Scientist: How does this 94-residue minibinder sit on its target, a coiled coil domain-containing protein from a Chromatiaceae bacterium?

Target: MTTREEYLQKLKSQLDQWNADIKVLEGKAEEAQAQAAEEYHKQLDSLRSMRDDATKRYAEIQDATTDAWHEIMKATDRAWDAWIDAFTQARSKIAKDDK

Starting binder: SNVGNLSIEELKEILREIQEMMAENGDEIFASDDPFELQFFIQQYQDLIPVAQERLEEIAKEDDDPEDIFMKIAGEFALFRLIQRLYIRLEELQ

Colleague: The structures and binding effects here are inferred by computation, not observed. The binder's fourth helix lies along the target's helices. Its Phe77 nestles among target Trp18, Met50, Trp80, Trp83 and Ile84, while its Arg81 and Arg85 pair with target Asp77.

Scientist: Taking that as the parent sequence, tell me if F80Y with Y87E compromises binding.

Colleague: Yes, predicted binding is severely compromised. Binder Phe80 touches target Tyr7, Lys10, Leu11, Gln14 and Trp80; tyrosine keeps only Leu11. Binder Glu87 gains a salt bridge to target Lys10 but gives up the old ring's broad packing. Either loss could matter.

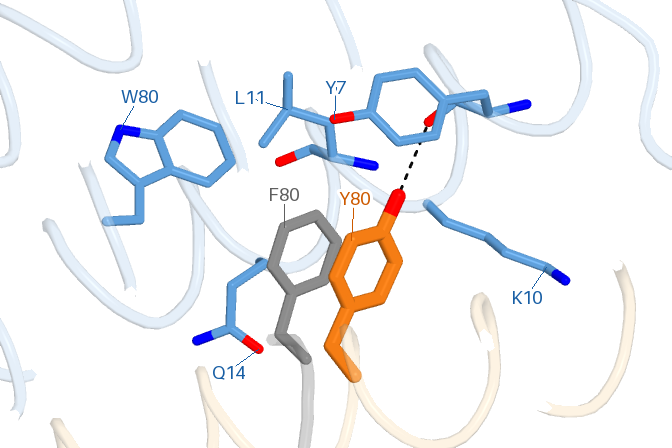
F80Y beside target Tyr7, Leu11 and Trp80, with the old side chain gray, the new orange and target residues blue. Only one of the repeated predictions is pictured each time, with dashes for its possible hydrogen bonds; a bond that most other predictions lack is treated as absent in the text.

Scientist: What happens to binding when the binder carries Q46D and D64G?

Colleague: Predicted binding stays level. Binder Asp46 gains a salt bridge to target Lys10, while loop position 64 trades its bridge to target Lys28 for a backbone hydrogen bond. These may cancel; neither swap is kept.

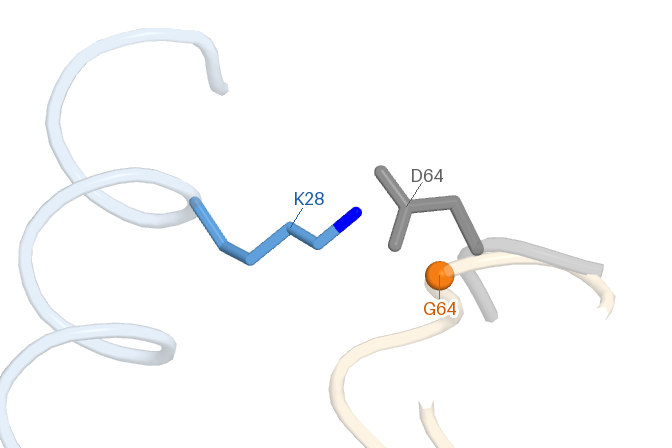
D64G beside target Lys28.

Scientist: With Q39R and Q53R, does the binder become less sticky?

Colleague: No, it is predicted to be stickier, and both swaps enter the parent sequence. The old glutamines, on the binder's third helix, offer little contact. Arg39 now pairs with target Glu6, and Arg53 rests against target Gln17, so charge and reach may both help.

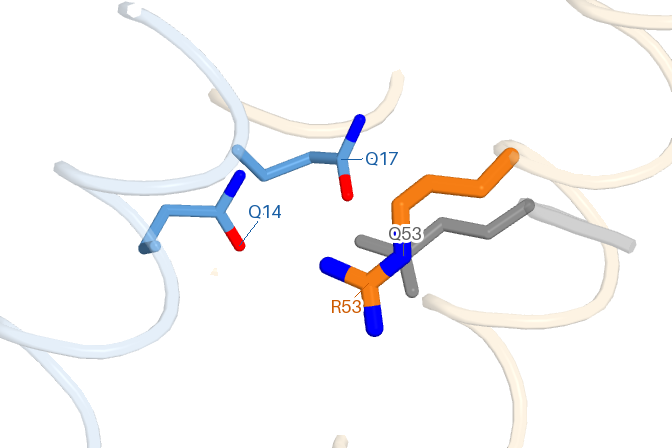
Q53R beside target Gln14 and Gln17.

Scientist: Tell me if L15I compromises binding.

Colleague: No, modelled binding is intact. Neither side chain at this first-helix position steadily touches the target, and leucine stays.

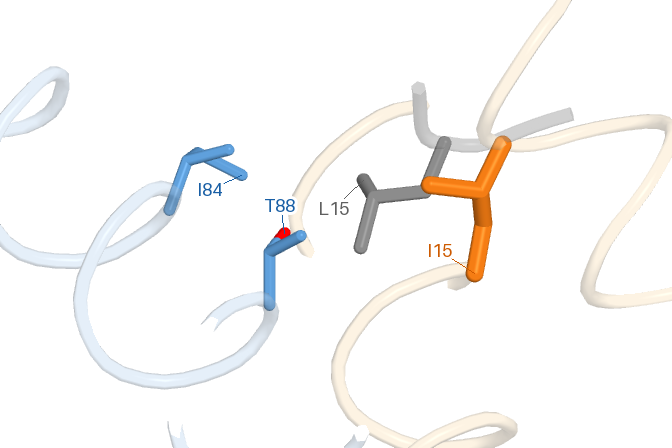
L15I with target Ile84 and Thr88.

Scientist: What happens with R39Q and I88E?

Colleague: Predicted binding deteriorates sharply, and the binder has no reliable placement. In the parent sequence, Arg39 pairs with target Glu6, and Ile88 lies against target His70, Met73 and Lys74. Removing that pair while charging a hydrophobic contact could explain it.

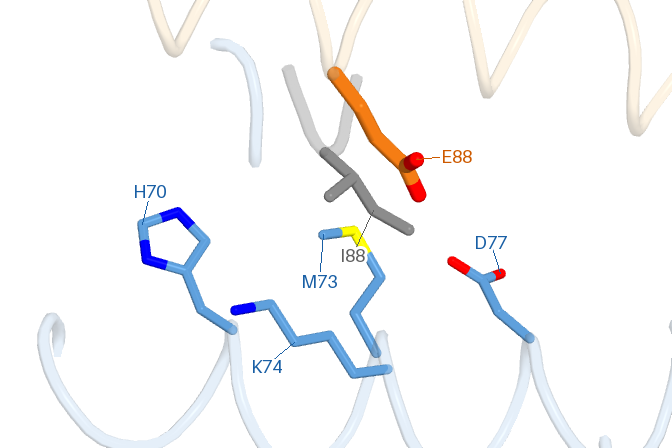
I88E with target His70, Met73, Lys74 and Asp77.

Scientist: Do I49R and E57R make it less sticky?

Colleague: No, stickier in the prediction, and both carry forward. Binder Ile49 only grazes target Gln14, whereas arginine hydrogen-bonds to it and to the target's Lys10 backbone, plausibly suiting this polar patch. Binder Arg57 merely brushes target Ala20, though its share cannot be separated.

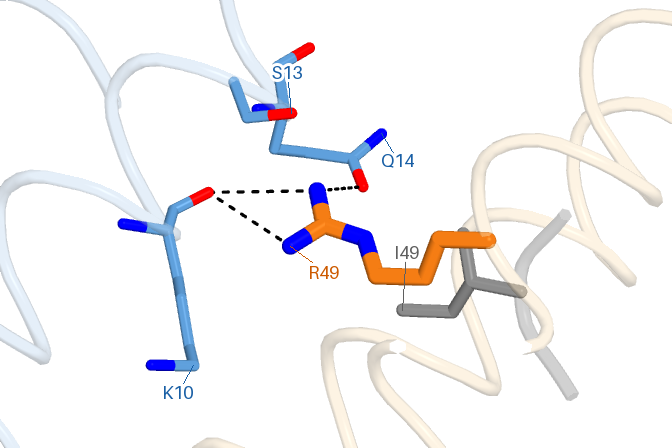
I49R beside target Lys10, Ser13 and Gln14.

Scientist: Tell me if F70L with Q94E compromises binding.

Colleague: No, computed binding holds, and the parent sequence stays. Binder Leu70 keeps target Gln43 and Phe87 but loses Trp83, suggesting a smaller hydrophobic group suffices. The binder's terminal residue makes no lasting contact either way.

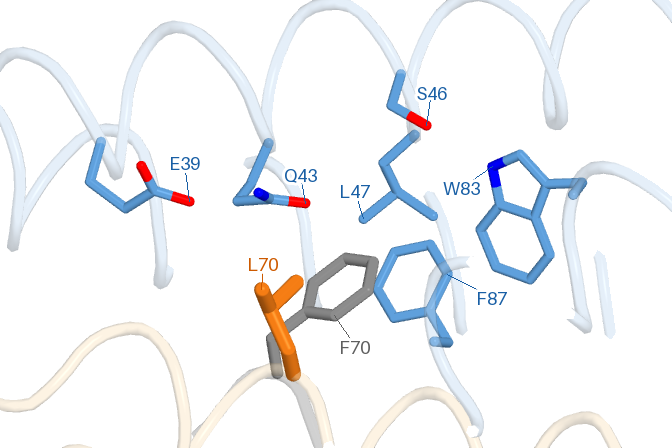
F70L beside target Gln43, Trp83 and Phe87.

Scientist: What happens in the round with Q46D and E92D?

Colleague: Binding is expected to stay level, so neither is kept. Binder Asp46 and Asp92 form salt bridges to target Lys10 and Lys74, respectively. Such pairs may barely repay the cost of shedding water.

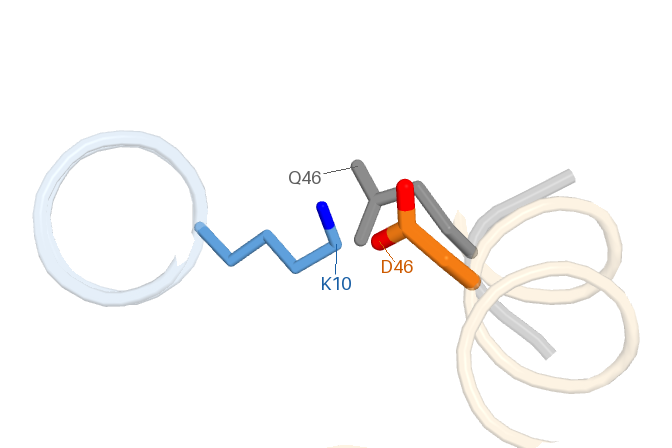
Q46D beside target Lys10.

Scientist: With E91N and E92Q, is it less sticky?

Colleague: No, about equally sticky as modelled, and neither is adopted. Binder Asn91 loses packing with target Trp69 but hydrogen-bonds to neighboring His70, perhaps an even trade. Binder position 92 remains marginal.

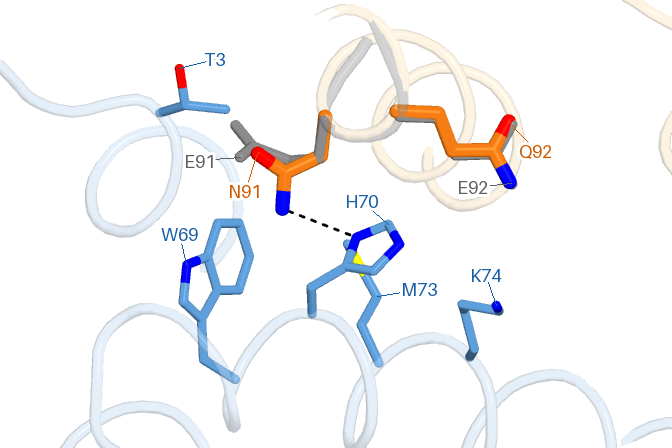
E91N and E92Q beside target Trp69, His70 and Lys74.

Scientist: Tell me if L56F compromises binding.

Colleague: It doesn't; it strengthens predicted binding and joins the parent sequence. Leucine makes no steady contact from the binder's third helix, but phenylalanine reaches target Asp21 and Val24. This lone swap earns the credit, probably by covering more surface.

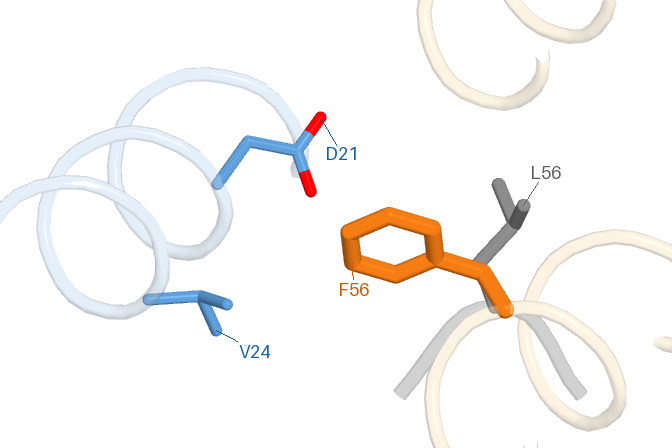
L56F beside target Asp21 and Val24.

Scientist: What happens with F80M and E91D?

Colleague: Predicted binding falls steeply, which the local contacts don't explain. Binder Met80 keeps the ring's neighbors, and Asp91 adds hydrogen bonds to target Trp69 and His70. Flexible methionine might fit less snugly, and some distant contacts disappear, but neither swap is isolated.

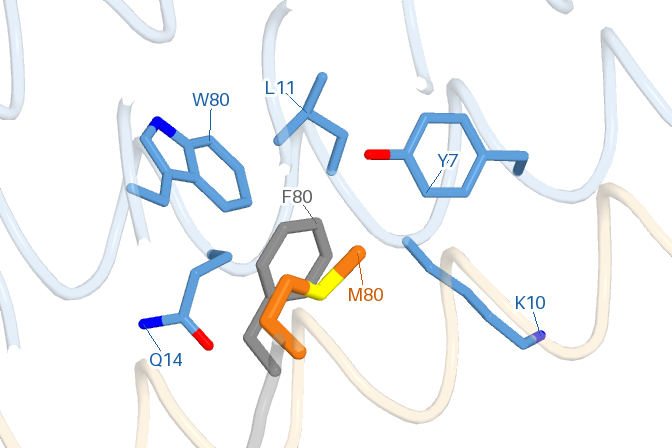
F80M among target Tyr7, Lys10, Leu11, Gln14 and Trp80.

Scientist: Do P66L and I88V make it less sticky?

Colleague: Yes, far less sticky in the prediction. Pro66, early in the binder's fourth helix, fits against target Ala36, Glu39 and Tyr40; leucine meets only target Lys28 and Tyr40. Binder Val88 keeps isoleucine's partners. Lost proline rigidity or valine's smaller bulk could contribute.

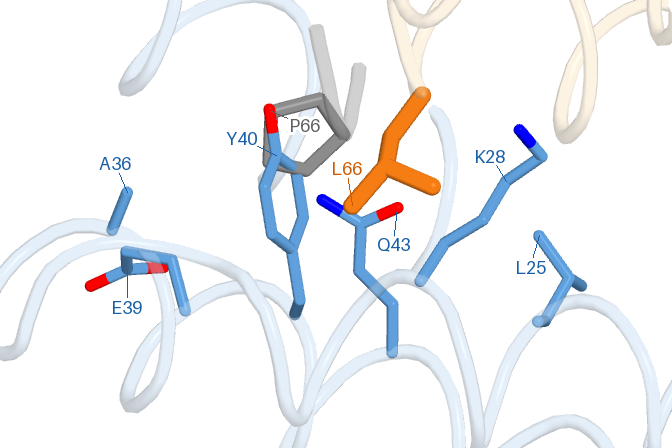
P66L beside target Lys28, Ala36, Glu39 and Tyr40.

Scientist: Tell me if Q19K with E91D compromises binding.

Colleague: Yes, computed binding weakens. Binder position 19 has no stable contact either way. The shorter Asp91 trades packing against target His70 for a hydrogen bond. Both rounds containing E91D lose ground, which is suggestive, but it never appears alone.

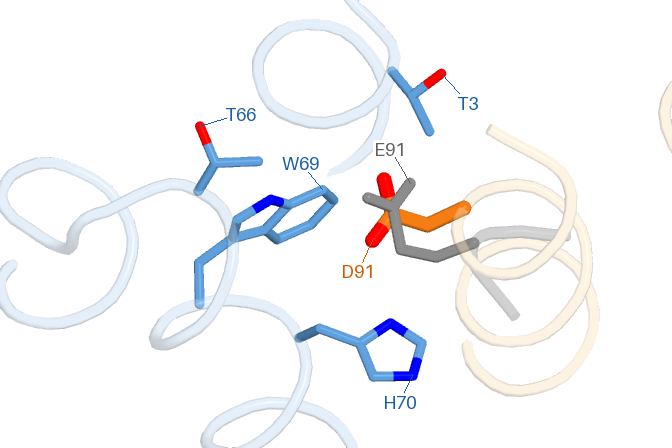
E91D beside target Trp69 and His70.

Scientist: What happens with R39N and I73W?

Colleague: Predicted binding deteriorates greatly. Binder Asn39 loses arginine's links to target Thr3 and Glu6. Binder Trp73 reaches target Trp18 and Ile22 but leaves Leu25; its bulk may shift the fit, since binder Arg49 also loses hydrogen bonds.

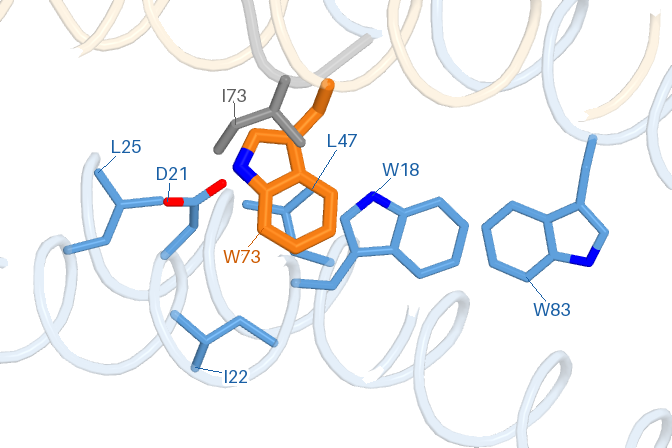
I73W among target Trp18, Ile22, Leu25 and Leu47.

Scientist: With R39D and Q84I, is it less sticky?

Colleague: Yes, far less by prediction, with no dependable bound arrangement to inspect. Binder Asp39 may repel target Glu6, and isoleucine cannot reproduce binder Gln84's hydrogen bonds to target Tyr7 and Asp77.

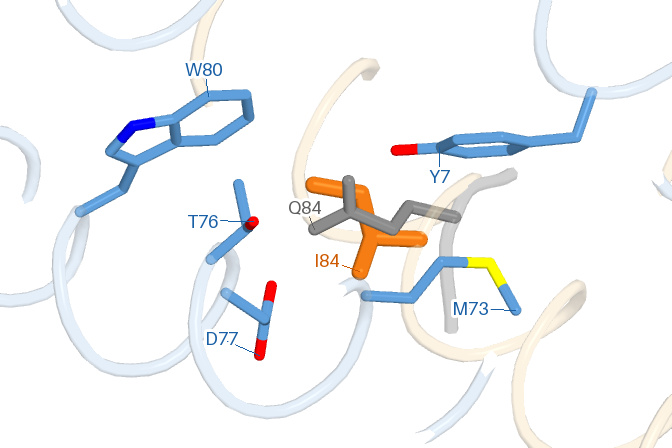
Q84I laid onto the parent sequence's pose, beside target Tyr7, Met73 and Asp77.

Scientist: Tell me if I42Q with R49V compromises binding.

Colleague: Yes, modelled binding is weaker. Binder Gln42 loses a glancing touch on target Lys10, and Val49 loses arginine's hydrogen bonds to target Lys10, Ser13 and Gln14. Valine seems too short and nonpolar here, though either swap may contribute.

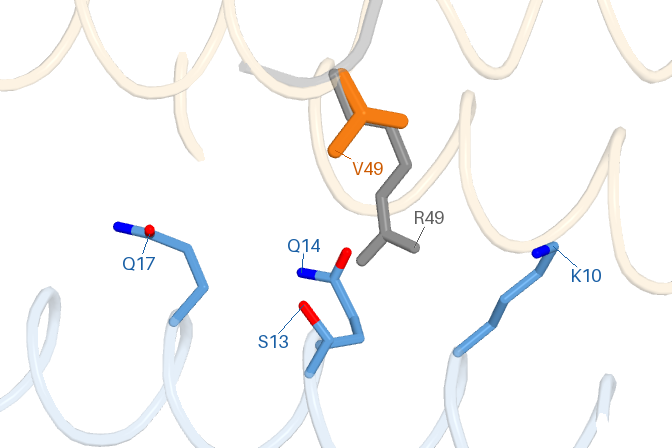
R49V beside target Lys10, Ser13 and Gln14.

Scientist: Which design comes out best overall?

Colleague: The one carrying Q39R, I49R, Q53R, L56F and E57R. It is predicted to bind far better than the start, with a confidently modelled interface.

Final binder: SNVGNLSIEELKEILREIQEMMAENGDEIFASDDPFELRFFIQQYQDLRPVARERFREIAKEDDDPEDIFMKIAGEFALFRLIQRLYIRLEELQ

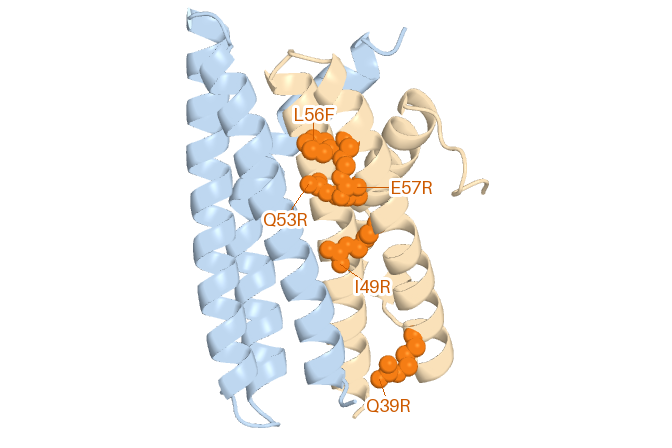
The final complex, with the target pale blue, the binder pale orange and changed side chains as orange spheres.

Scientist: So what does this target want from a binder?

Colleague: The predictions favor keeping the binder's fourth helix as the foundation: rigid Pro66, aliphatic Ile73 and Ile88, aromatic Phe80 and Tyr87, hydrogen-bonding Gln84 and the reach of Glu91. That evidence comes from paired swaps, while the case for binder Phe77, Arg81 and Arg85 rests on contacts alone. Position 70 appears to accept leucine.

They also favor long side chains on the third helix: arginines at 39, 49 and 53 facing the target's acidic and polar stretch from Glu6 to Asp21, and phenylalanine at 56 against target Val24. They argue against acids at binder positions 39, 87 and 88, extra bulk at 73, a short nonpolar residue at 49, and replacing Phe80 or Pro66. Extra salt bridges to the target's lysines bring no evident predicted gain.